# A nanobody on the surface loops of an imine deaminase

Target, a reactive intermediate/imine deaminase from Microbacteriaceae: MTMKPLFTAEAPAPGGAYSQAMLAGDYIFTAGQVGLNPQTGETPADFREEVRQALANLRSVLAEGGADLNDVVRTMCLLTDIGNFAVFNEEYAAAFGEHRPARSTFGIALAGGFTVEIEAIAYTGGR

Starting nanobody (VHH): QVQLVESGGGLVRPGGSLRLSCAASGSSFSINVMGWYRQAPGKQRELVARIDIDGRIDYADSVKGRFTISRDNAKNAVYLQMNSLKPEDTAVYYCNALLEGVGLLQYWGQGTQVTVSS

Modelled complex:
Amino acid sequence: MTMKPLFTAEAPAPGGAYSQAMLAGDYIFTAGQVGLNPQTGETPADFREEVRQALANLRSVLAEGGADLNDVVRTMCLLTDIGNFAVFNEEYAAAFGEHRPARSTFGIALAGGFTVEIEAIAYTGGR
Amino acid sequence: QVQLVESGGGLVRPGGSLRLSCAASGSSFSINVMGWYRQAPGKQRELVARIDIDGRIDYADSVKGRFTISRDNAKNAVYLQMNSLKPEDTAVYYCNALLEGVGLLQYWGQGTQVTVSS
């Protein structure tokens, strides 16, 4: 099995000893994506916009491996406040459209002032 | 806590040069990503240049060929050599650092003014 780290300037650069994603065979495993805009360095103050930015960063990382959101088979969604789930889910559903990946959603602490983090596994092997 | 201290800003004529410096303190680890953003009055802050610990560099298109970023990993310092300055480069320049704590952490300097005018 061939493994390759993925990098794009269109998503936040890794802050430590990890890759934005790993391509492994027909699978892409992303790091958790936060709502930091790599072009401005800003994190949106509005939670809905932070979710949109995290999803945009996820798209960018997937695109580097030749995938899009329709190729995602699993997500892990981390929220600092589970009371935000309804807003999160509206934006999540809009982004994935009719596609329904397996999903876990957790209430958990996040560093850096972020309130949402999303990671994904994508599969491109039927394309 | 990481603190970023910038220096080197000032007033310069078009075509001139400035060198910005930024040093990080309060970290016993080398910082993975350091760089510069700028914000002109009435504009959104934008990336200027970014360099990671392995030497990967990213420049805004508007500064390619004129600006050079470099770093000194031992000092946790980052530098921006700005040549062929233009009035549109006038902005507050902010040092930026990304490092891993519990998740991704981002730190900003207070900013240094660069003014390019006749």

The site consisted of target loops rich in glycine, alanine and proline, with much exposed backbone. The nanobody's CDR1 lay against target residues Ala13 to Gly16, and CDR2 reached the target's Phe7. Framework residues Tyr37, Arg45 and Leu47 formed hydrogen bonds along the target's Pro38 to Thr40, while CDR3 spanned the target's Gly15, Leu36 and Ala111.

Numbering is sequential along each chain and follows no antibody scheme. All structures and outcomes came from a predictive model, and none was confirmed by experiment.

## CDR3 and its neighbor CDR1

The first step changed the binder's Leu99 to Ala in CDR3, and predicted affinity increased. Both side chains only grazed the target's Gly15. Nearby, binder Leu104 settled against target Val34, while binder Glu100 left target Tyr18, so the smaller residue may have acted indirectly, through the shape of the loop. This design became the current lead.

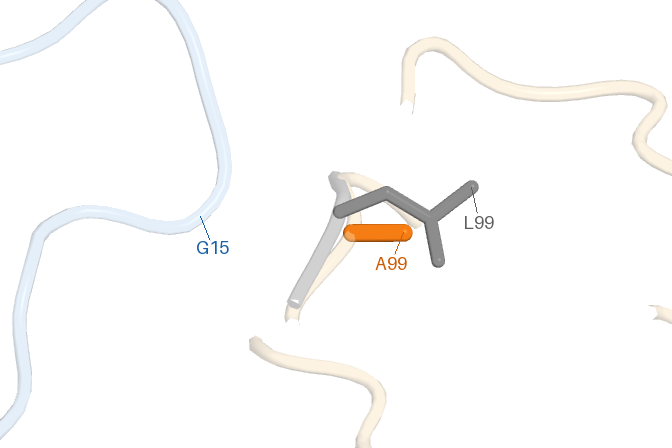
Leu99 to Ala beside Gly15, with the old side chain in gray, the new one in orange and the target in blue. These views use one predicted model apiece and draw its polar contacts as dashes; some don't hold up in repeat predictions, and the text doesn't count them.

Further along CDR3, Leu104 to Lys scored about level with the current lead and was not kept. Leucine had rested on the target's Val34, whereas lysine only skimmed Gly112 and Gly113. Binder Val102 lost its backbone hydrogen bond to target Ala111, and binder Leu105 and Gln106 lost packing. New contacts from binder Tyr37, Asp58 and Glu100 may have compensated.

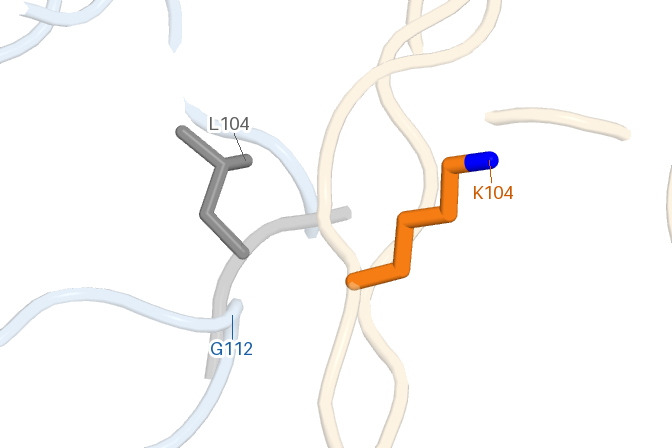
Leu104 to Lys near target Gly112, with the old binder overlaid on the new pose.

Asn32 to Ile in CDR1, combined with Leu98 to Gln in CDR3, was computed to be strongly unfavorable. The complex could not be modelled reliably. Asn32 had hydrogen-bonded to the backbone of target Pro14, which an isoleucine side chain cannot do, and glutamine put a polar group where Leu98 had lightly met target Ala13, Gly15 and Leu36. Either change could have been responsible.

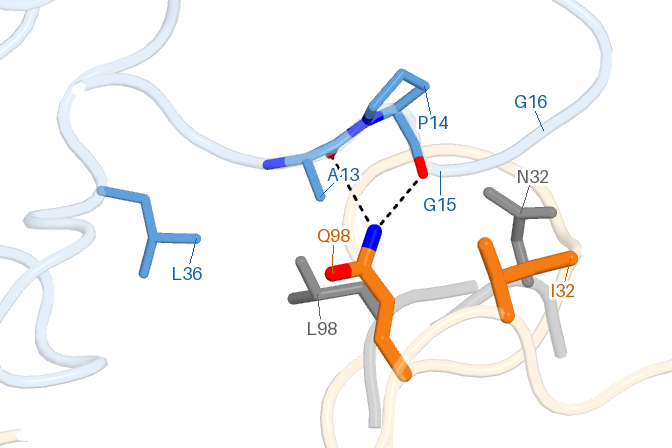
Asn32 to Ile and Leu98 to Gln, with target Ala13 to Gly16 and Leu36.

With the binder's Leu104 changed to Ile, the design was predicted to bind worse. The isomer, which branches closer to the backbone, exchanged packing on target Val34 for glancing contacts around Tyr18, Val34 and Phe114. Neighboring CDR3 contacts with target Ala111 and Leu36 were also lost, but lysine had shed the same ones without penalty, so they do not explain the result alone.

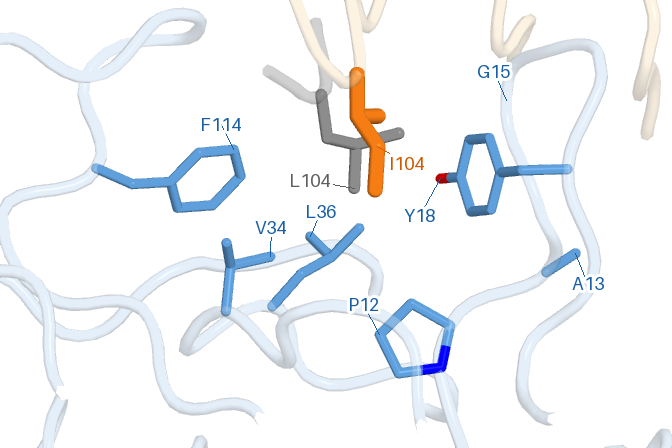
Leu104 to Ile among target residues including Tyr18, Val34, Leu36 and Phe114.

## CDR2 and the target's N-terminal loop

Arg50 to Ser in CDR2 left predicted affinity essentially unchanged, and the current lead stayed. Arginine had donated hydrogen bonds to the backbone of target Ala9 and Pro38, while serine made no lasting contact. Those bonds apparently brought little net benefit, perhaps because ordering and desolvating a long, charged side chain is costly.

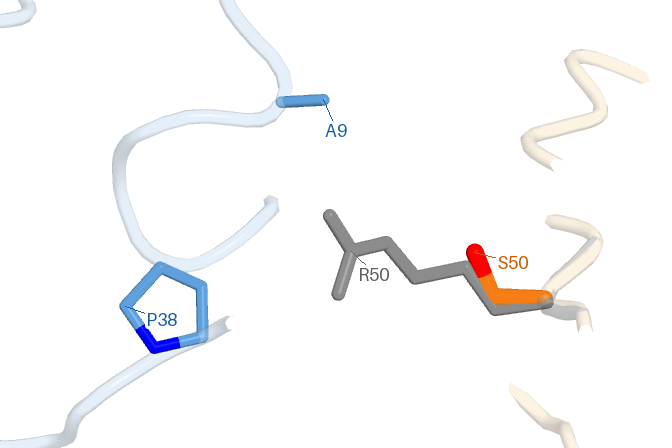
Arg50 to Ser, with target Ala9 and Pro38.

In the same loop, Arg56 to Thr scored below the current lead. Arginine had lain against the target's Phe7, an aromatic partner that suits its long chain and flat, charged tip. Threonine, probably too short to reach, held no steady contact. Binder Leu104 also came off target Val34.

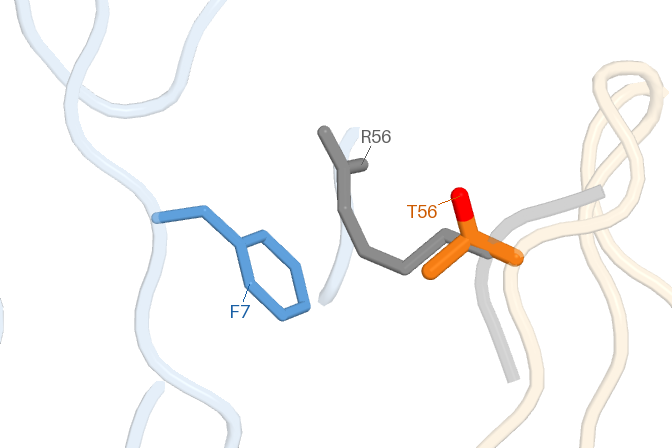
Arg56 to Thr beside target Phe7.

## CDR3 between the target's Gly15 and Ala111

Predicted affinity decreased when the binder's Glu100 was changed to Leu. The backbone hydrogen bond to target Gly15 and the packing on Gly16 both survived. Further along the loop, Val102 lost its bond to target Ala111 and Leu104 left target Val34, suggesting an effect on how CDR3 sat as a whole.

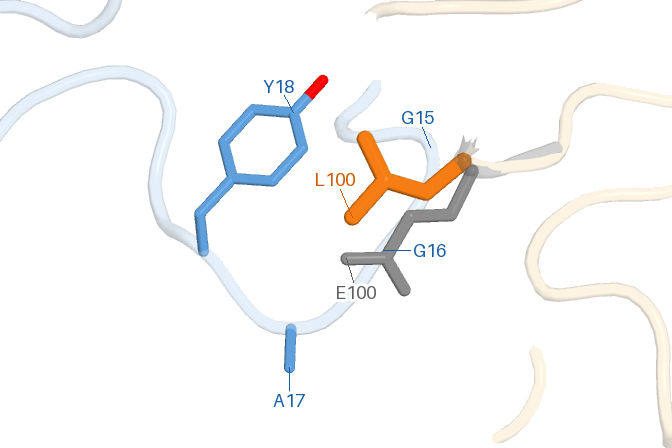
Glu100 to Leu along target Gly15 to Tyr18.

The next step paired Val102 to Ile with Gly103 to Leu in CDR3 and scored far below the current lead. No trustworthy binding arrangement emerged. Previously, Val102 had bonded through its backbone to target Ala111, which Gly103 just brushed. Added bulk may have crowded this turn, although the two changes were not separated.

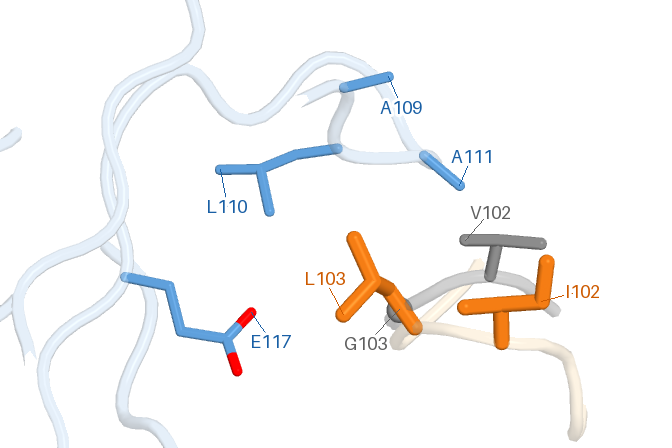
Val102 to Ile and Gly103 to Leu, with target Ala109 to Ala111 and Glu117.

Changing the binder's Leu104 to Thr and Leu105 to Met was computed to be unfavorable. Threonine replaced packing on target Val34 with a hydrogen bond to Tyr18, and methionine extended from target Ala111 to Gly112. Binder Val102 lost its backbone bond. A new hydrogen bond need not be a gain, since both partners must first give up water, but the decline cannot be assigned to either change.

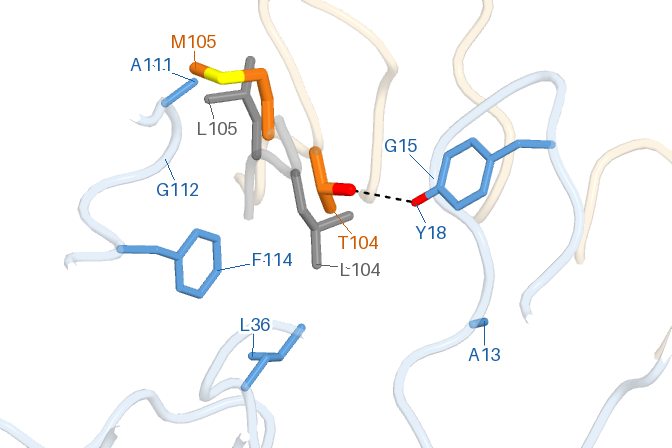
Leu104 to Thr and Leu105 to Met, with target residues including Tyr18, Ala111 and Gly112.

The binder carrying Glu100 to Trp was predicted to bind much worse. Like leucine, tryptophan kept the contacts with target Gly15 and Gly16 while those of binder Val102 and Leu104 lapsed. Here binder Leu105 also left target Ala111, although binder Asp58 gained target Phe7. The two replacements suggest that hydrophobic side chains at position 100 unsettled the loop, the bulkier one more so.

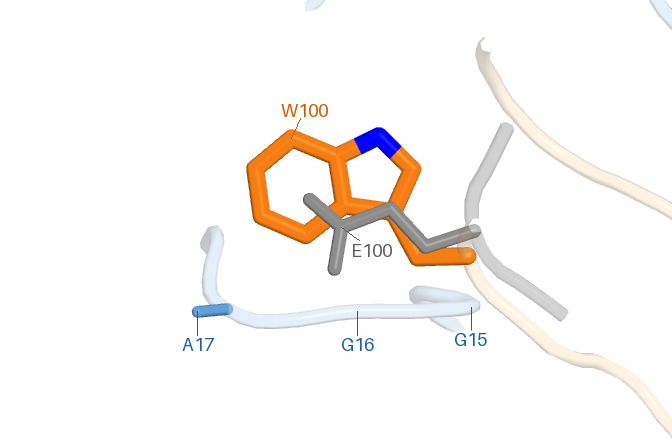
Glu100 to Trp along target Gly15, Gly16 and Ala17.

Ser30 to Arg in CDR1, together with Leu104 to Ile in CDR3, lowered predicted affinity. Neither residue at position 30 engaged the target steadily. Isoleucine now lay against target Leu36 and Phe114 instead of Val34, with the same neighboring losses as before. Because it had been unfavorable alone, the result need not implicate the arginine.

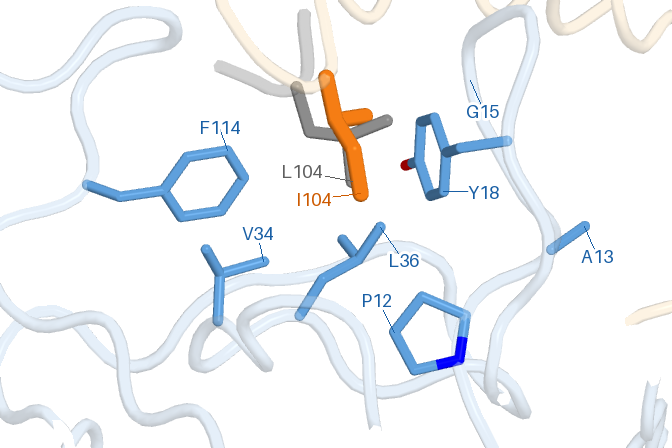
Leu104 to Ile, with target residues including Val34, Leu36 and Phe114.

Returning Ala99 to Leu while changing Gln106 to Asn, both in CDR3, scored below the current lead. Position 99 still only grazed target Gly15. The shorter amide at 106 kept its hydrogen bond to the backbone of target Gly41 but no longer packed against Leu36. In the framework, Arg45 gained a salt bridge to target Glu42, and Tyr37 lost its bond to target Pro38. Undoing the first step could itself explain the decline.

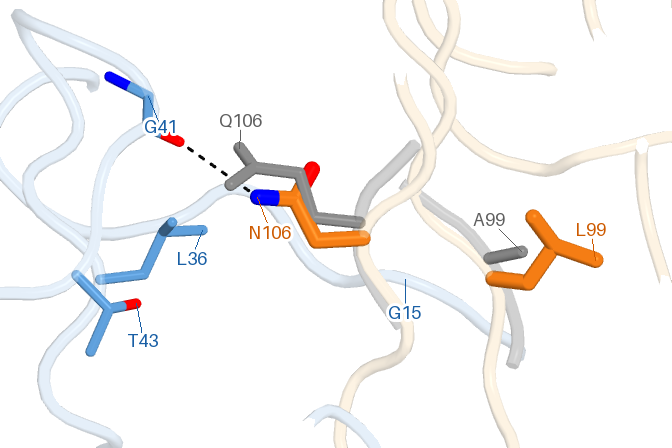
Ala99 to Leu and Gln106 to Asn, with target Gly15, Leu36, Gly41 and Thr43.

Leu104 to Tyr in the binder was computed to be unfavorable. In place of target Val34, tyrosine contacted Pro12, Leu36 and Phe114 and hydrogen-bonded to the backbone of Ala13. Meanwhile, binder Tyr37 lost its bond to target Pro38, and binder Val102 and Leu105 lost their hold on target Ala111. Accommodating the ring may have compromised the fit elsewhere.

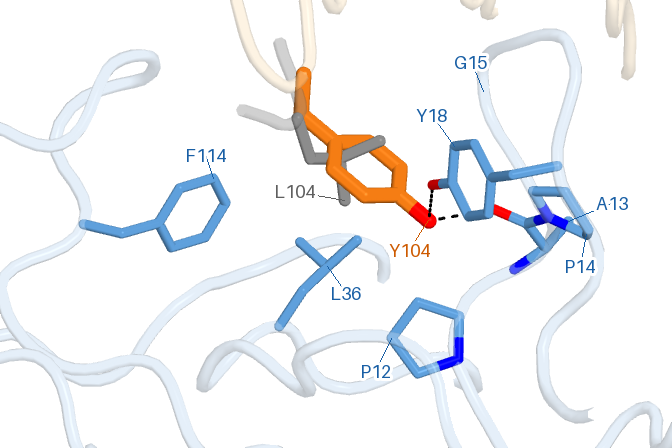
Leu104 to Tyr among target residues including Pro12, Ala13, Leu36 and Phe114.

When the binder's Gly103 was changed to Asp, predicted affinity decreased sharply. Glycine had made only faint contact with target Ala111, yet the new design could not be placed with confidence. Since the design with leucine here fared similarly, the turn may depend on glycine's small size or backbone freedom.

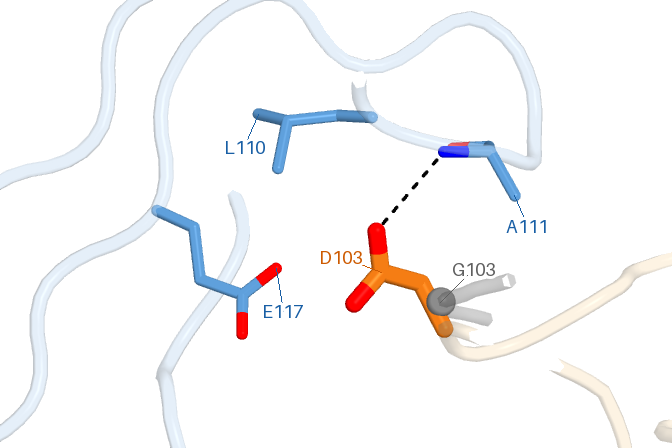
Gly103 to Asp near target Leu110, Ala111 and Glu117.

## CDR2 beside the target's Ala9

Arg50 to Gln and Asp58 to Phe, made together in CDR2, were computed to be favorable. Glutamine gave up arginine's bonds to target Ala9 and Pro38 and only brushed Ala13. Phenylalanine packed against target Ala9, which aspartate had scarcely reached, and binder Val33 regained packing on target Ala13. A nonpolar ring plausibly suits alanine better than a carboxylate does, though neither change was tested alone. Both joined Ala99 in the current lead.

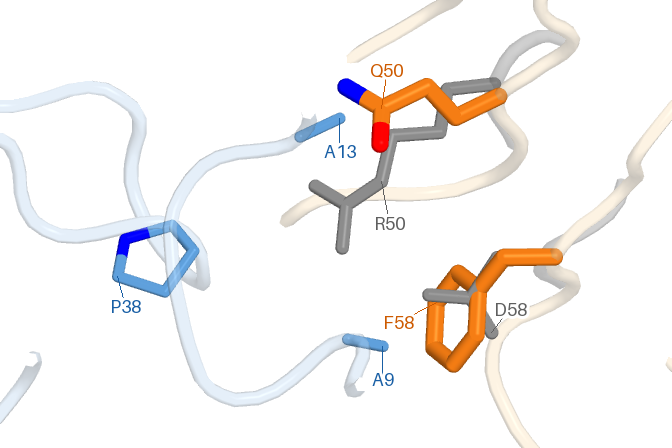
Arg50 to Gln and Asp58 to Phe, with target Ala9, Ala13 and Pro38.

## The tip of CDR3

The binder with Val102 changed to Gly scored above the current lead and replaced it. The backbone bond to target Ala111 gave way to a light touch. Binder Glu100 also lost a bond to the backbone of target Ala17, and binder Leu104 loosened from target Val34. These losses do not explain the gain, although glycine may have relieved strain in the turn.

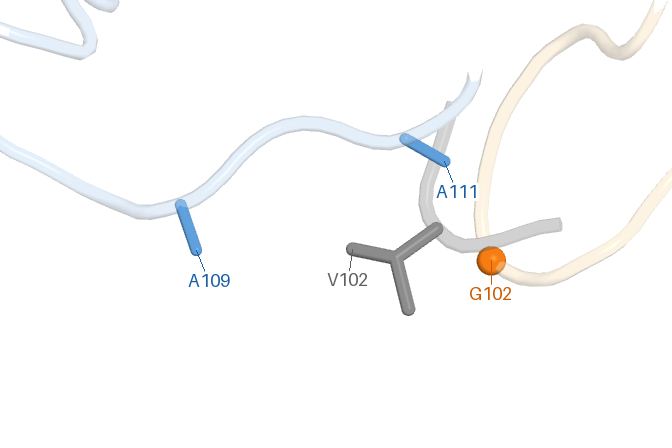
Val102 to Gly near target Ala109 and Ala111.

With Leu104 to Pro and Leu105 to Pro, the binder was predicted to bind far worse. Leu104 had lightly touched a broad target patch including Tyr18, Val34 and Phe114, whereas Pro104 made no stable contact. Position 105 shifted from target Ala111 to Gly112 and Phe114. Binder Gln106 left target Leu36, although binder Glu100 gained packing on target Gly15. Consecutive prolines restrict a backbone severely and probably reshaped the loop.

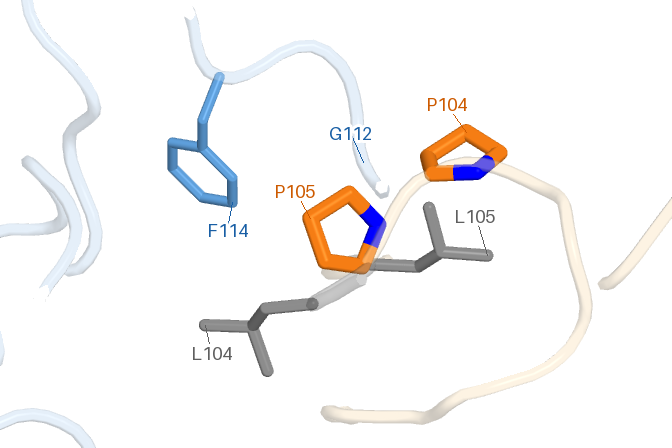
Leu104 to Pro and Leu105 to Pro near target Gly112 and Phe114, with the old binder overlaid on the new pose.

## The interface as a whole

The best design combined Leu99 to Ala, Arg50 to Gln, Asp58 to Phe and Val102 to Gly. It was predicted to bind far better than the starting nanobody, with a confidently modelled interface.

Final sequence: QVQLVESGGGLVRPGGSLRLSCAASGSSFSINVMGWYRQAPGKQRELVAQIDIDGRIFYADSVKGRFTISRDNAKNAVYLQMNSLKPEDTAVYYCNALAEGGGLLQYWGQGTQVTVSS

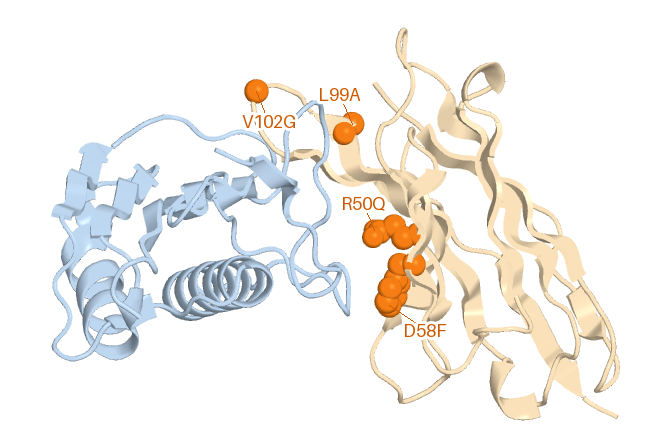
The final complex, with the target in pale blue, the binder in pale orange and side chains that differ from the start as orange spheres.

The predictions favor a binder that recognizes this target's exposed backbone. In the final model, binder Asn32 and Glu100 bonded to target Pro14 and Gly15, while binder Tyr37, Arg45, Leu47 and Gln106 bonded along target Pro38 to Gly41. The framework contacts were never tested by substitution. In CDR2, the favored pattern was a long arginine at 56 against target Phe7 and an aromatic residue at 58 against target Ala9, accompanied by glutamine at 50, where arginine was dispensable.

In CDR3, the predictions favor small residues at 99, 102 and 103, glutamate at 100, and leucines at 104 and 105, although lysine was tolerated at 104. They disfavor hydrophobic bulk at 100, replacement of Gly103, isoleucine or tyrosine at 104, paired prolines at 104 and 105, and the combination of Ile32 with Gln98. Room for this loop to settle appeared to matter more than additional contacts.